The binder covered a patch of strands and loops, edged by a short helix, on a SpoVT-AbrB domain-containing protein from Paenibacillus. Acidic side chains and arginines lay there beside small hydrophobic stretches. The binder was an antibody Fv, with its heavy chain (HC) and light chain (LC) each numbered sequentially. All structures and binding effects here came from computational prediction, not laboratory tests.

Target: MLKELKIAIDKQQQVSVRTKDGEITVGLPKHSTDPERVKIYTPNEVVSVPLNEINHVMRIIGLPVK

Starting antibody: VH: QVQLQQSAAELARPGASVKMSCKASGYTFSLYSIHWVKQRPGQGLEWIGYIDIENGKIEYNQNFKDKTTLTADKSSSTAYMQLNSLTSEDSAVYYCARFSKYSSPHYWGQGTLVTVSA VL: DIVLTQSPASLAVSLGQRATISCRASESLSKNGDNLLNWFQQTPGQPPKLLIYGASKLGSGVPARFSGSGSGTDFSLNIHPMEEDDTAMYFCQQSRSLPRTFGGGTKLEIK

Predicted complex (target, then binder):
């Protein structure tokens, strides 16, 4: 799962991040200053997600962020 | 714009089943889960469960596990909820919603009224 | 299940004044440094609308006169100044644990 995040960050690709309780955050992932979290950039906000809560990461190829 | 359009009100007899729909538009349906919420007058809001559209995983509130069946059709961007063995306690408005845990926005359907009458 | 207890059940506030609504959880809503509580507004005949998420973060398009505070088990929604459009039901909702649960609601109206 973290491998897909690293690839998406490097390639500037959007992701769908599923947490263990089935909730989903979609956006452009970037590194966080907190190594235990990832930042997800959505059109309206920057979201900070704990890495230990992530169950699945799917890269979204070809979708514009904005 | 994200929209969740729910099916029309249902009138049913005790013991029957109803199946309602929630059609999504304005976003990629398979990227998100669809949640269902019941609202009875005077009882507030109850979370029924969710279906993960991409992989089909379903989580039910245990209070609804034997009452409800959640399904989805990716090709029509539509989620469904079936209520079984209806009683007067099932009379309520049922919402579908796309929730988010760490962000906004949340999107809600307009609700489907179910009325169970003898 | 995490029980959310709202108070008061009903509140009348004069135009321009402050309204404060409380939500108390039976267990901590804290996880990984996040307080996983939302506030929703619902007008009659409409679905709920998100006001506050993460206990204190303002939802998209929500006026700054809405604010949330609190942590752990004790949370508050503040509305200041109170406007006519704020007449509605208000619910807290937790996303810390399954099943998701809601508070019983607070009816807010103009005095």
């Amino acid at each position: 799962m973290l491998k897909e995040l690293k690839i998406a960050i490097d390639k500037q690709q959007q992701v769908s991040v599923r947490t263990k309780d089935g909730e989903i955050t979609v956006g452009l992932p970037k590194h966080s200053t907190d190594p235990e979290r990832v930042k997800i950039y959505t059109p309206n906000e920057v979201v900070s997600v704990p890495l230990n809560e992530i169950n699945h990461v799917m890269r979204i190829i070809g979708l514009p962020v904005k | 714009q994200v929209q969740l359009q729910q099916s029309a009100a249902e009138l049913a007899r005790p013991g029957a089943s109803v199946k309602m729909s929630c059609k999504a538009s304005g976003y990629t349906f398979s990227l998100y889960s669809i949640h269902w919420v019941k609202q009875r007058p005077g009882q507030g809001l109850e979370w029924i469960g969710y279906i993960d559209i991409e992989n089909g995983k379903i989580e039910y509130n245990q209070n609804f596990k034997d009452k409800t069946t959640l399904t989805a059709d990716k090709s029509s961007s539509t989620a469904y909820m079936q209520l079984n063995s209806l009683t007067s306690e099932d009379s309520a408005v049922y919402y579908c919603a796309r929730f988010s845990k760490y962000s906004s926005p949340h999107y809600w359907g307009q609700g489907t009224l179910v009325t169970v009458s003898a | 299940d995490i029980v959310l207890t709202q108070s008061p059940a009903s509140l009348a506030v004069s135009l321009g004044q402050r309204a404060t609504i409380s939500c108390r959880a039976s267990e901590s809503l804290s996880k990984n440094g996040d307080n996983l509580l939302n506030w929703f507004q619902q007008t009659p005949g409409q679905p709920p609308k998100l006001l506050i998420y993460g206990a204190s973060k303002l939802g998209s398009g929500v006026p700054a006169r809405f604010s949330g505070s609190g942590s752990g088990t004790d949370f508050s929604l503040n509305i200041h100044p109170m406007e006519e459009d704020d007449t509605a039901m208000y619910f807290c909702q937790q996303s810390r644990s399954l099943p998701r649960t809601f508070g019983g609601g607070t009816k807010l109206e103009i005095k």

The first mutant changed HC tyrosine 50 to lysine, in CDR-H2, where the ring had packed against target Asp21 and Gly22. The predicted verdict on binding was neutral, so the starting design stayed. Lys50 hydrogen-bonded to the backbone of those residues and formed a salt bridge with target Glu23. However, HC Ser33 and Lys101 lost hydrogen bonds to the target, which may have cancelled the gain.

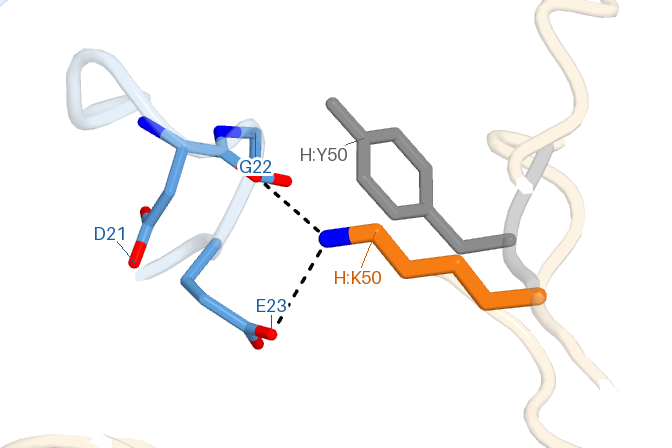
HC tyrosine 50 to lysine near target Asp21, Gly22 and Glu23, with the old side chain gray, the new one orange and target residues blue. Throughout, dashed lines are the polar contacts of just the one model drawn; a bond that most other predictions lack is treated as absent in the text.

The next mutant combined HC aspartate 52 to glutamine, HC phenylalanine 99 to alanine and LC asparagine 32 to leucine. Asp52 had formed a salt bridge with target Arg18, and Phe99 had grazed Glu23. Asn32 had packed on target Pro50 and hydrogen-bonded to Arg37, Asn52 and Glu53. Predicted affinity declined steeply from the best design so far. No reliable pose emerged. Removing a charge, a ring and a polar amide together could have hurt in several ways.

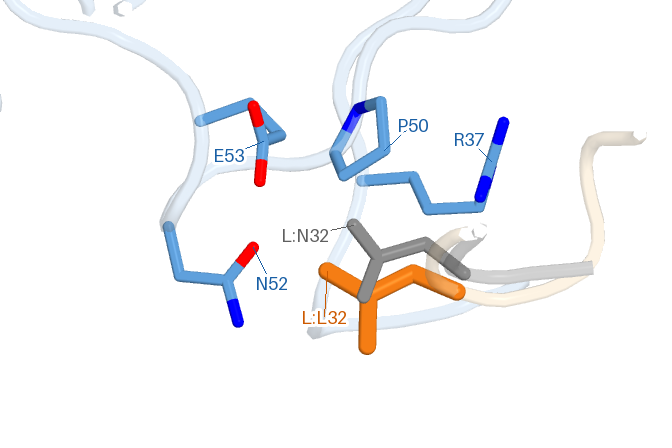
LC asparagine 32 to leucine beside target Arg37, Pro50, Asn52 and Glu53.

Another mutant changed HC isoleucine 34 to methionine, asparagine 55 to aspartate and phenylalanine 99 to leucine. Only Phe99 had touched the target with any regularity, and then lightly. Given these changes, the antibody was predicted to bind far worse. It could not be placed with confidence, and the original contacts did not explain why.

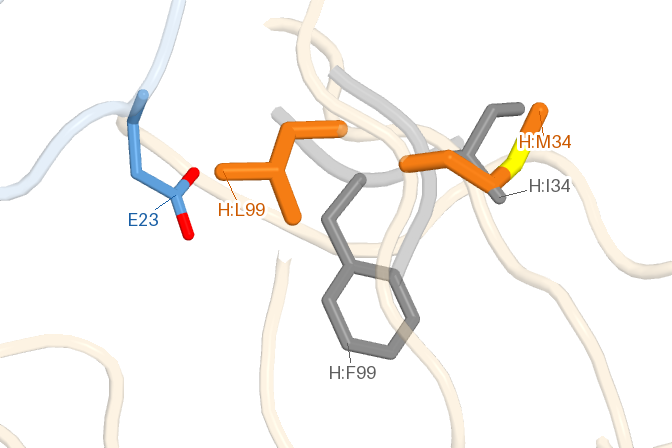
HC phenylalanine 99 to leucine and isoleucine 34 to methionine, overlaid on the earlier pose, with target Glu23.

LC tyrosine 53 to tryptophan altered a framework residue that had hydrogen-bonded to target Glu45. With it included, the antibody was expected to track the best design so far closely. Trp53 only brushed Glu45 and Val47, and HC Lys101 lost its backbone hydrogen bond to Glu23. The tyrosine hydroxyl was apparently dispensable, but the bigger ring offered no advantage.

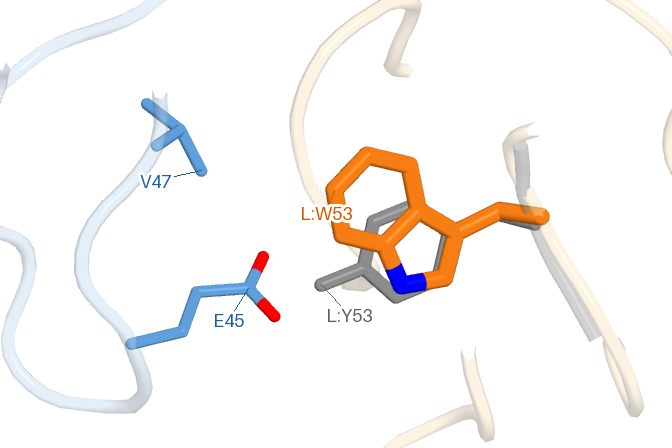
LC tyrosine 53 to tryptophan near target Glu45 and Val47.

Then came HC tyrosine 50 to asparagine, HC serine 104 to aspartate and LC arginine 100 to tryptophan. Tyr50 had rested on target Asp21 and Gly22, Ser104 had hydrogen-bonded to Glu45, and Arg100 had made salt bridges with Asp21 and Glu23. This mutant's modelled affinity sank below the best design so far, and its pose was uncertain. Losing a positive charge and adding a negative one plausibly suited this acidic surface poorly.

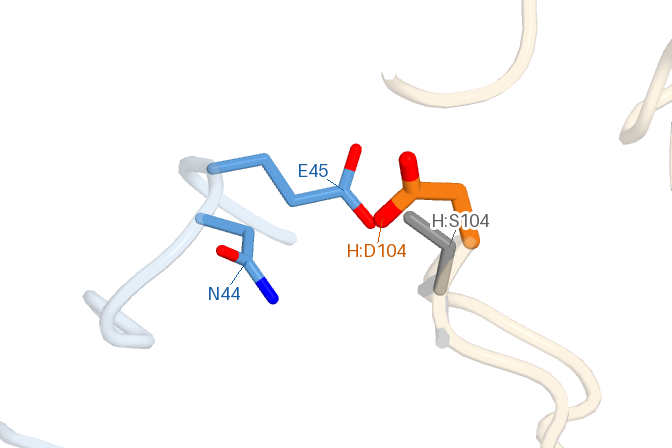
HC serine 104 to aspartate beside target Asn44 and Glu45.

HC serine 104 to aspartate was also tried with HC phenylalanine 99 to tyrosine and LC serine 60 to isoleucine. Ser104 had held target Glu45, Phe99 had skimmed Glu23, and Ser60 had no lasting contact. The computed effect was to reduce binding. Again there was no dependable pose. Repulsion between Asp104 and target Glu45 was a suspect common to both mutants, although that change was never tested alone.

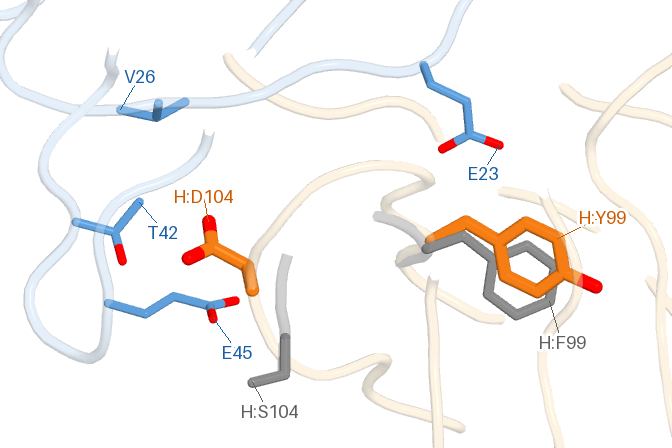
HC serine 104 to aspartate and phenylalanine 99 to tyrosine, with target Glu23, Val26, Thr42 and Glu45.

HC tyrosine 50 to serine removed the ring lying against target Asp21 and Gly22. The binding verdict was predicted to be neutral. Ser50 made no consistent contact, and HC Ser33, Glu54 and Tyr102 lost their links to target Gly22, Arg18 and Val49, respectively. As with lysine, the result suggested that the ring contributed little overall.

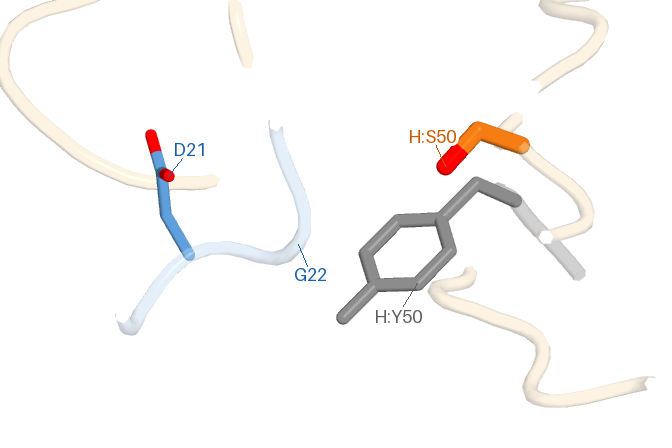
HC tyrosine 50 to serine near target Asp21 and Gly22.

HC phenylalanine 99 to leucine was then tested alone, at the CDR-H3 position that just reached target Glu23. Computed affinity showed a large decline from the best design so far. No trustworthy pose was found, so this change could have accounted for the earlier drop in the mutant that shared it. Such a faint contact hardly explained the loss; perhaps the ring supported the loop in this background.

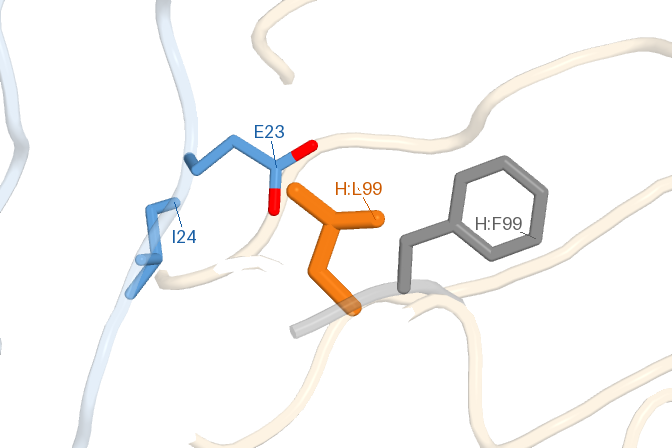
HC phenylalanine 99 to leucine, overlaid on the earlier pose, with target Glu23 and Ile24.

The following mutant paired HC tyrosine 102 to phenylalanine with HC serine 104 to glycine. In CDR-H3, Tyr102 had packed on target Thr19, Val49 and Pro50, while Ser104 had bonded to Glu45 through backbone and side chain. Given this pair, the antibody was predicted to bind better, and it became the best design so far. Phe102 kept the packing and also reached target Glu53. Gly104 retained the backbone bond, though HC Lys101 lost its own to Glu23. Glycine may have let the loop settle more comfortably, but the changes were not separated.

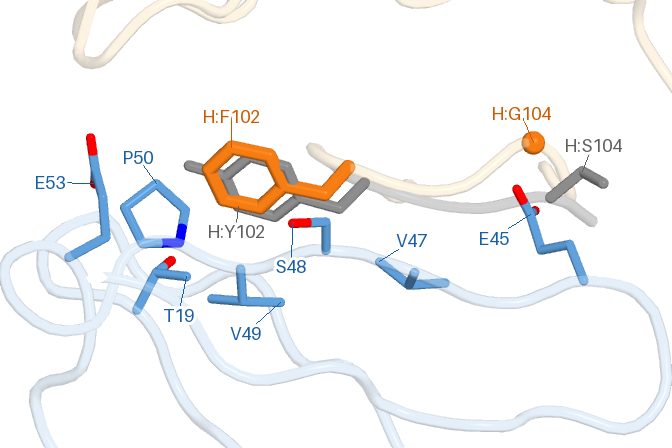
HC tyrosine 102 to phenylalanine and serine 104 to glycine, with target Thr19, Glu45, Val47, Val49, Pro50 and Glu53.

On that background, LC leucine 98 to isoleucine altered a CDR-L3 residue that had packed on target Asp21. With isoleucine present, the antibody was expected to underperform the best design so far. Ile98 scarcely reached Asp21, probably because branching closer to the backbone fitted the space less well.

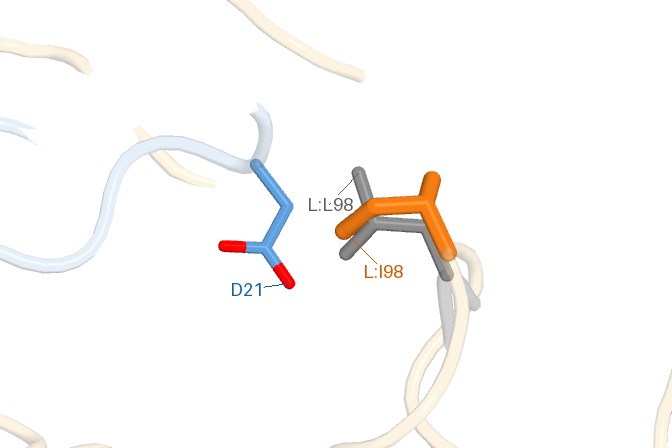
LC leucine 98 to isoleucine beside target Asp21.

Next were HC asparagine 55 to aspartate, HC phenylalanine 102 to tyrosine and LC asparagine 32 to serine. Asn55 had grazed target Arg18, Phe102 had covered the patch around Val49 and Pro50, and Asn32 had contacted Arg37, Pro50 and Asn52. Predicted affinity fell below the best design so far. Asp55 still only grazed Arg18, Tyr102 traded Glu53 for Val47, and Ser32 kept the old contacts while adding a hydrogen bond to Glu53. Elsewhere, HC Tyr32, Ser33 and Tyr50 lost contacts with target Ile24, Gly22 and Asp21, hinting at a shifted fit that no single change could be blamed for.

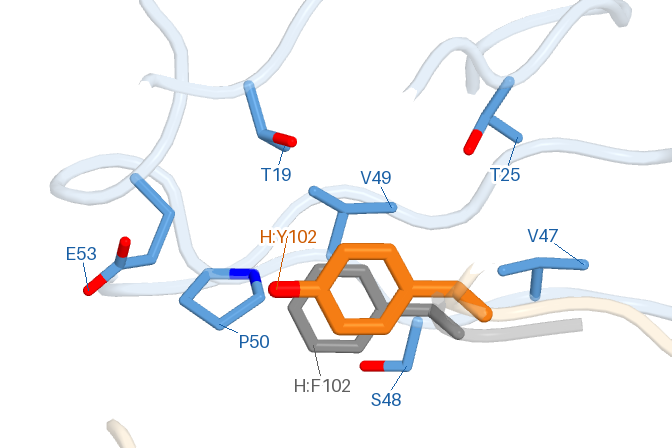
HC phenylalanine 102 to tyrosine among target Thr19, Val47, Val49, Pro50 and Glu53.

HC serine 100 to alanine removed a hydroxyl from a CDR-H3 residue in slight contact with target Glu23. Its modelled effect was to improve binding, and the change was carried forward. Ala100 touched Glu23 just as lightly, while HC Leu31 gained packing on target Val26. The benefit was probably indirect, perhaps through the seating of the loops.

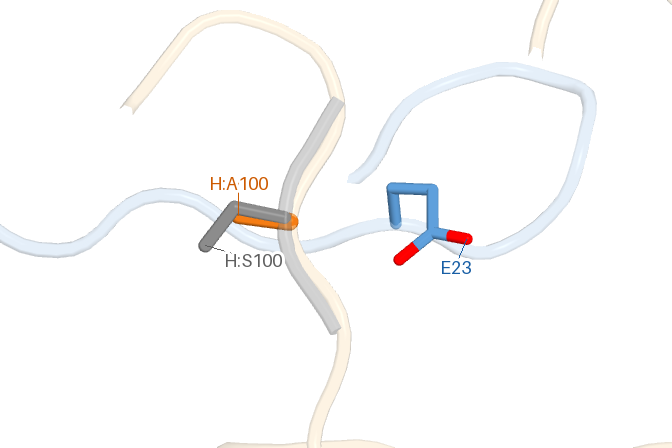
HC serine 100 to alanine near target Glu23.

HC serine 33 to asparagine lengthened a CDR-H1 side chain that had hydrogen-bonded to the backbone of target Gly22. The predicted verdict was strongly favorable, making this the best design so far. Asn33 kept that bond and added packing on target Ile24. HC Tyr32 and Tyr50 exchanged packing on Ile24 and Asp21 for hydrogen bonds to the backbone of target Lys66 and Asp21. LC Arg100 gained packing on Glu23, while HC Glu54 lost its salt bridge with Arg18. The longer amide seemed to fill space that serine could not, without giving up the polar anchor.

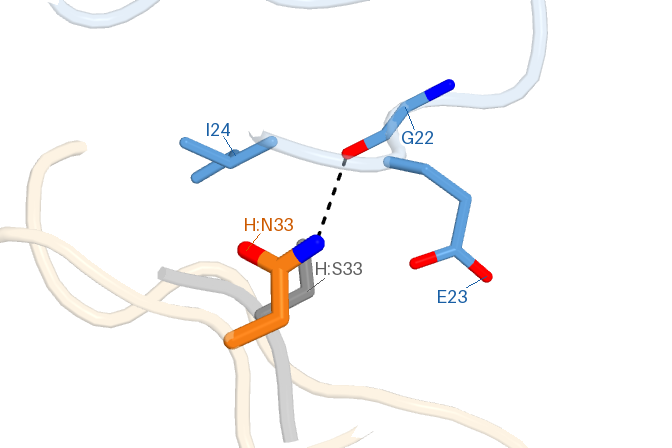
HC serine 33 to asparagine against target Gly22, Glu23 and Ile24.

A further mutant joined HC asparagine 55 to tryptophan with LC asparagine 32 to tyrosine. Asn55 had brushed target Arg18, and Asn32 had packed on Pro50 and hydrogen-bonded to Arg37, Asn52 and Glu53. Predicted affinity did not depart from the best design so far, which stayed. Trp55 packed on target Arg18 and His56. Tyr32 kept the backbone bond to Arg37 and the Pro50 contact but met Asn52 and Glu53 by packing. HC Phe102 gained contact with Glu53, and HC Tyr32 released Lys66. Added packing may simply have balanced lost hydrogen bonds.

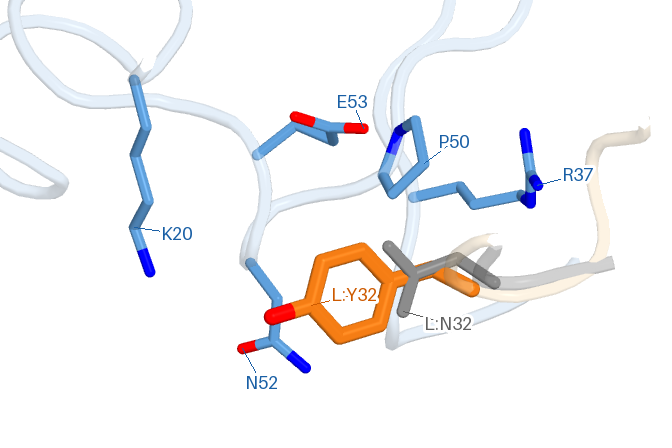
LC asparagine 32 to tyrosine with target Lys20, Arg37, Pro50, Asn52 and Glu53.

HC tyrosine 50 to lysine, phenylalanine 99 to leucine and phenylalanine 102 to tyrosine were then combined. Tyr50 had contacted target Asp21 and Gly22, Phe99 had skimmed Glu23, and Phe102 had packed on Val49 and Pro50. Given all three, the antibody was predicted to bind better, and they were kept. Lys50 preserved its predecessor's contacts and added a salt bridge with Glu23, while Leu99 and Tyr102 touched the same residues as before. HC Tyr32, His35 and Lys101 lost a hydrogen bond to target Lys66, a hydrogen bond to Glu23 and packing on Asp21, respectively. The salt bridge may have helped, but lysine alone had earlier been neutral and Leu99 alone very damaging, so context evidently mattered.

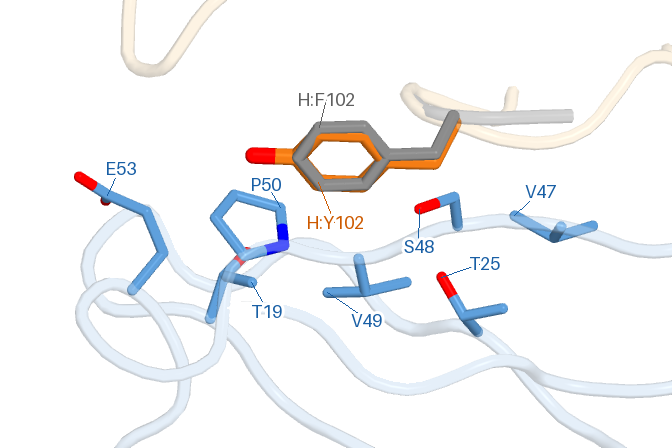
HC phenylalanine 102 to tyrosine beside target Thr19, Val47, Val49, Pro50 and Glu53.

HC serine 103 to aspartate put a charge on a CDR-H3 residue that had packed on target Val47. With it included, the antibody was expected to fall far short of the best design so far. Asp103 lay against target Glu45 instead, while HC Tyr102 picked up Val47 and HC Lys101 regained packing on Asp21. Pressing one carboxylate against another probably outweighed those gains.

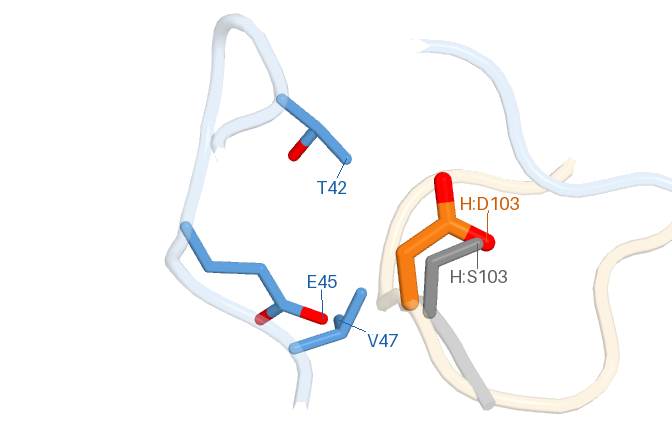
HC serine 103 to aspartate near target Thr42, Glu45 and Val47.

The best design overall therefore carried HC serine 33 to asparagine, tyrosine 50 to lysine, phenylalanine 99 to leucine, serine 100 to alanine and serine 104 to glycine. HC Tyr102 was restored and the LC was unchanged. It was predicted to bind far better than the start, with a confidently modelled interface.

Final antibody: VH: QVQLQQSAAELARPGASVKMSCKASGYTFSLYNIHWVKQRPGQGLEWIGKIDIENGKIEYNQNFKDKTTLTADKSSSTAYMQLNSLTSEDSAVYYCARLAKYSGPHYWGQGTLVTVSA VL: DIVLTQSPASLAVSLGQRATISCRASESLSKNGDNLLNWFQQTPGQPPKLLIYGASKLGSGVPARFSGSGSGTDFSLNIHPMEEDDTAMYFCQQSRSLPRTFGGGTKLEIK

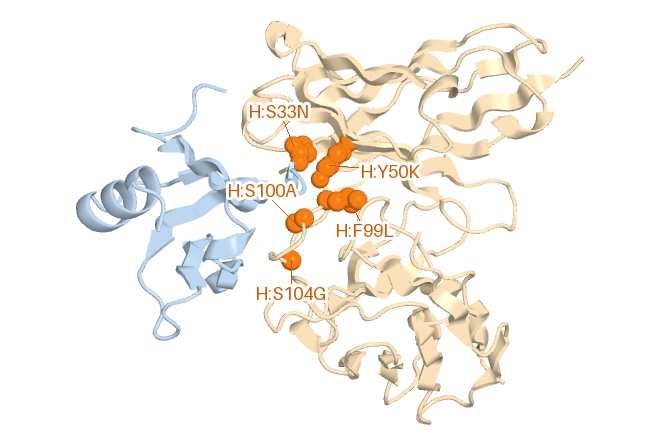
The final complex, with the target pale blue, the antibody pale orange and side chains differing from the start as orange spheres.

For this target, the predictions favored positive side chains around Asp21 and Glu23, supplied by HC Lys50, HC Lys101 and LC Arg100, with LC Lys31 facing Glu53. The target's Arg18 and Arg37 were met by HC Asp52 and LC Asp34. Asparagine at HC 33, bonding to target Gly22 and packing on Ile24, gave the clearest single gain. An aromatic ring at HC 102 covered target Val49 and Pro50, LC Asn32 bonded to Asn52 and Glu53, and leucine was preferred to isoleucine at LC 98. Small, uncharged residues suited HC 100, 103 and 104. The predictions argued against acidic side chains near target Glu45, and against replacing HC Phe99 without checking the surrounding sequence.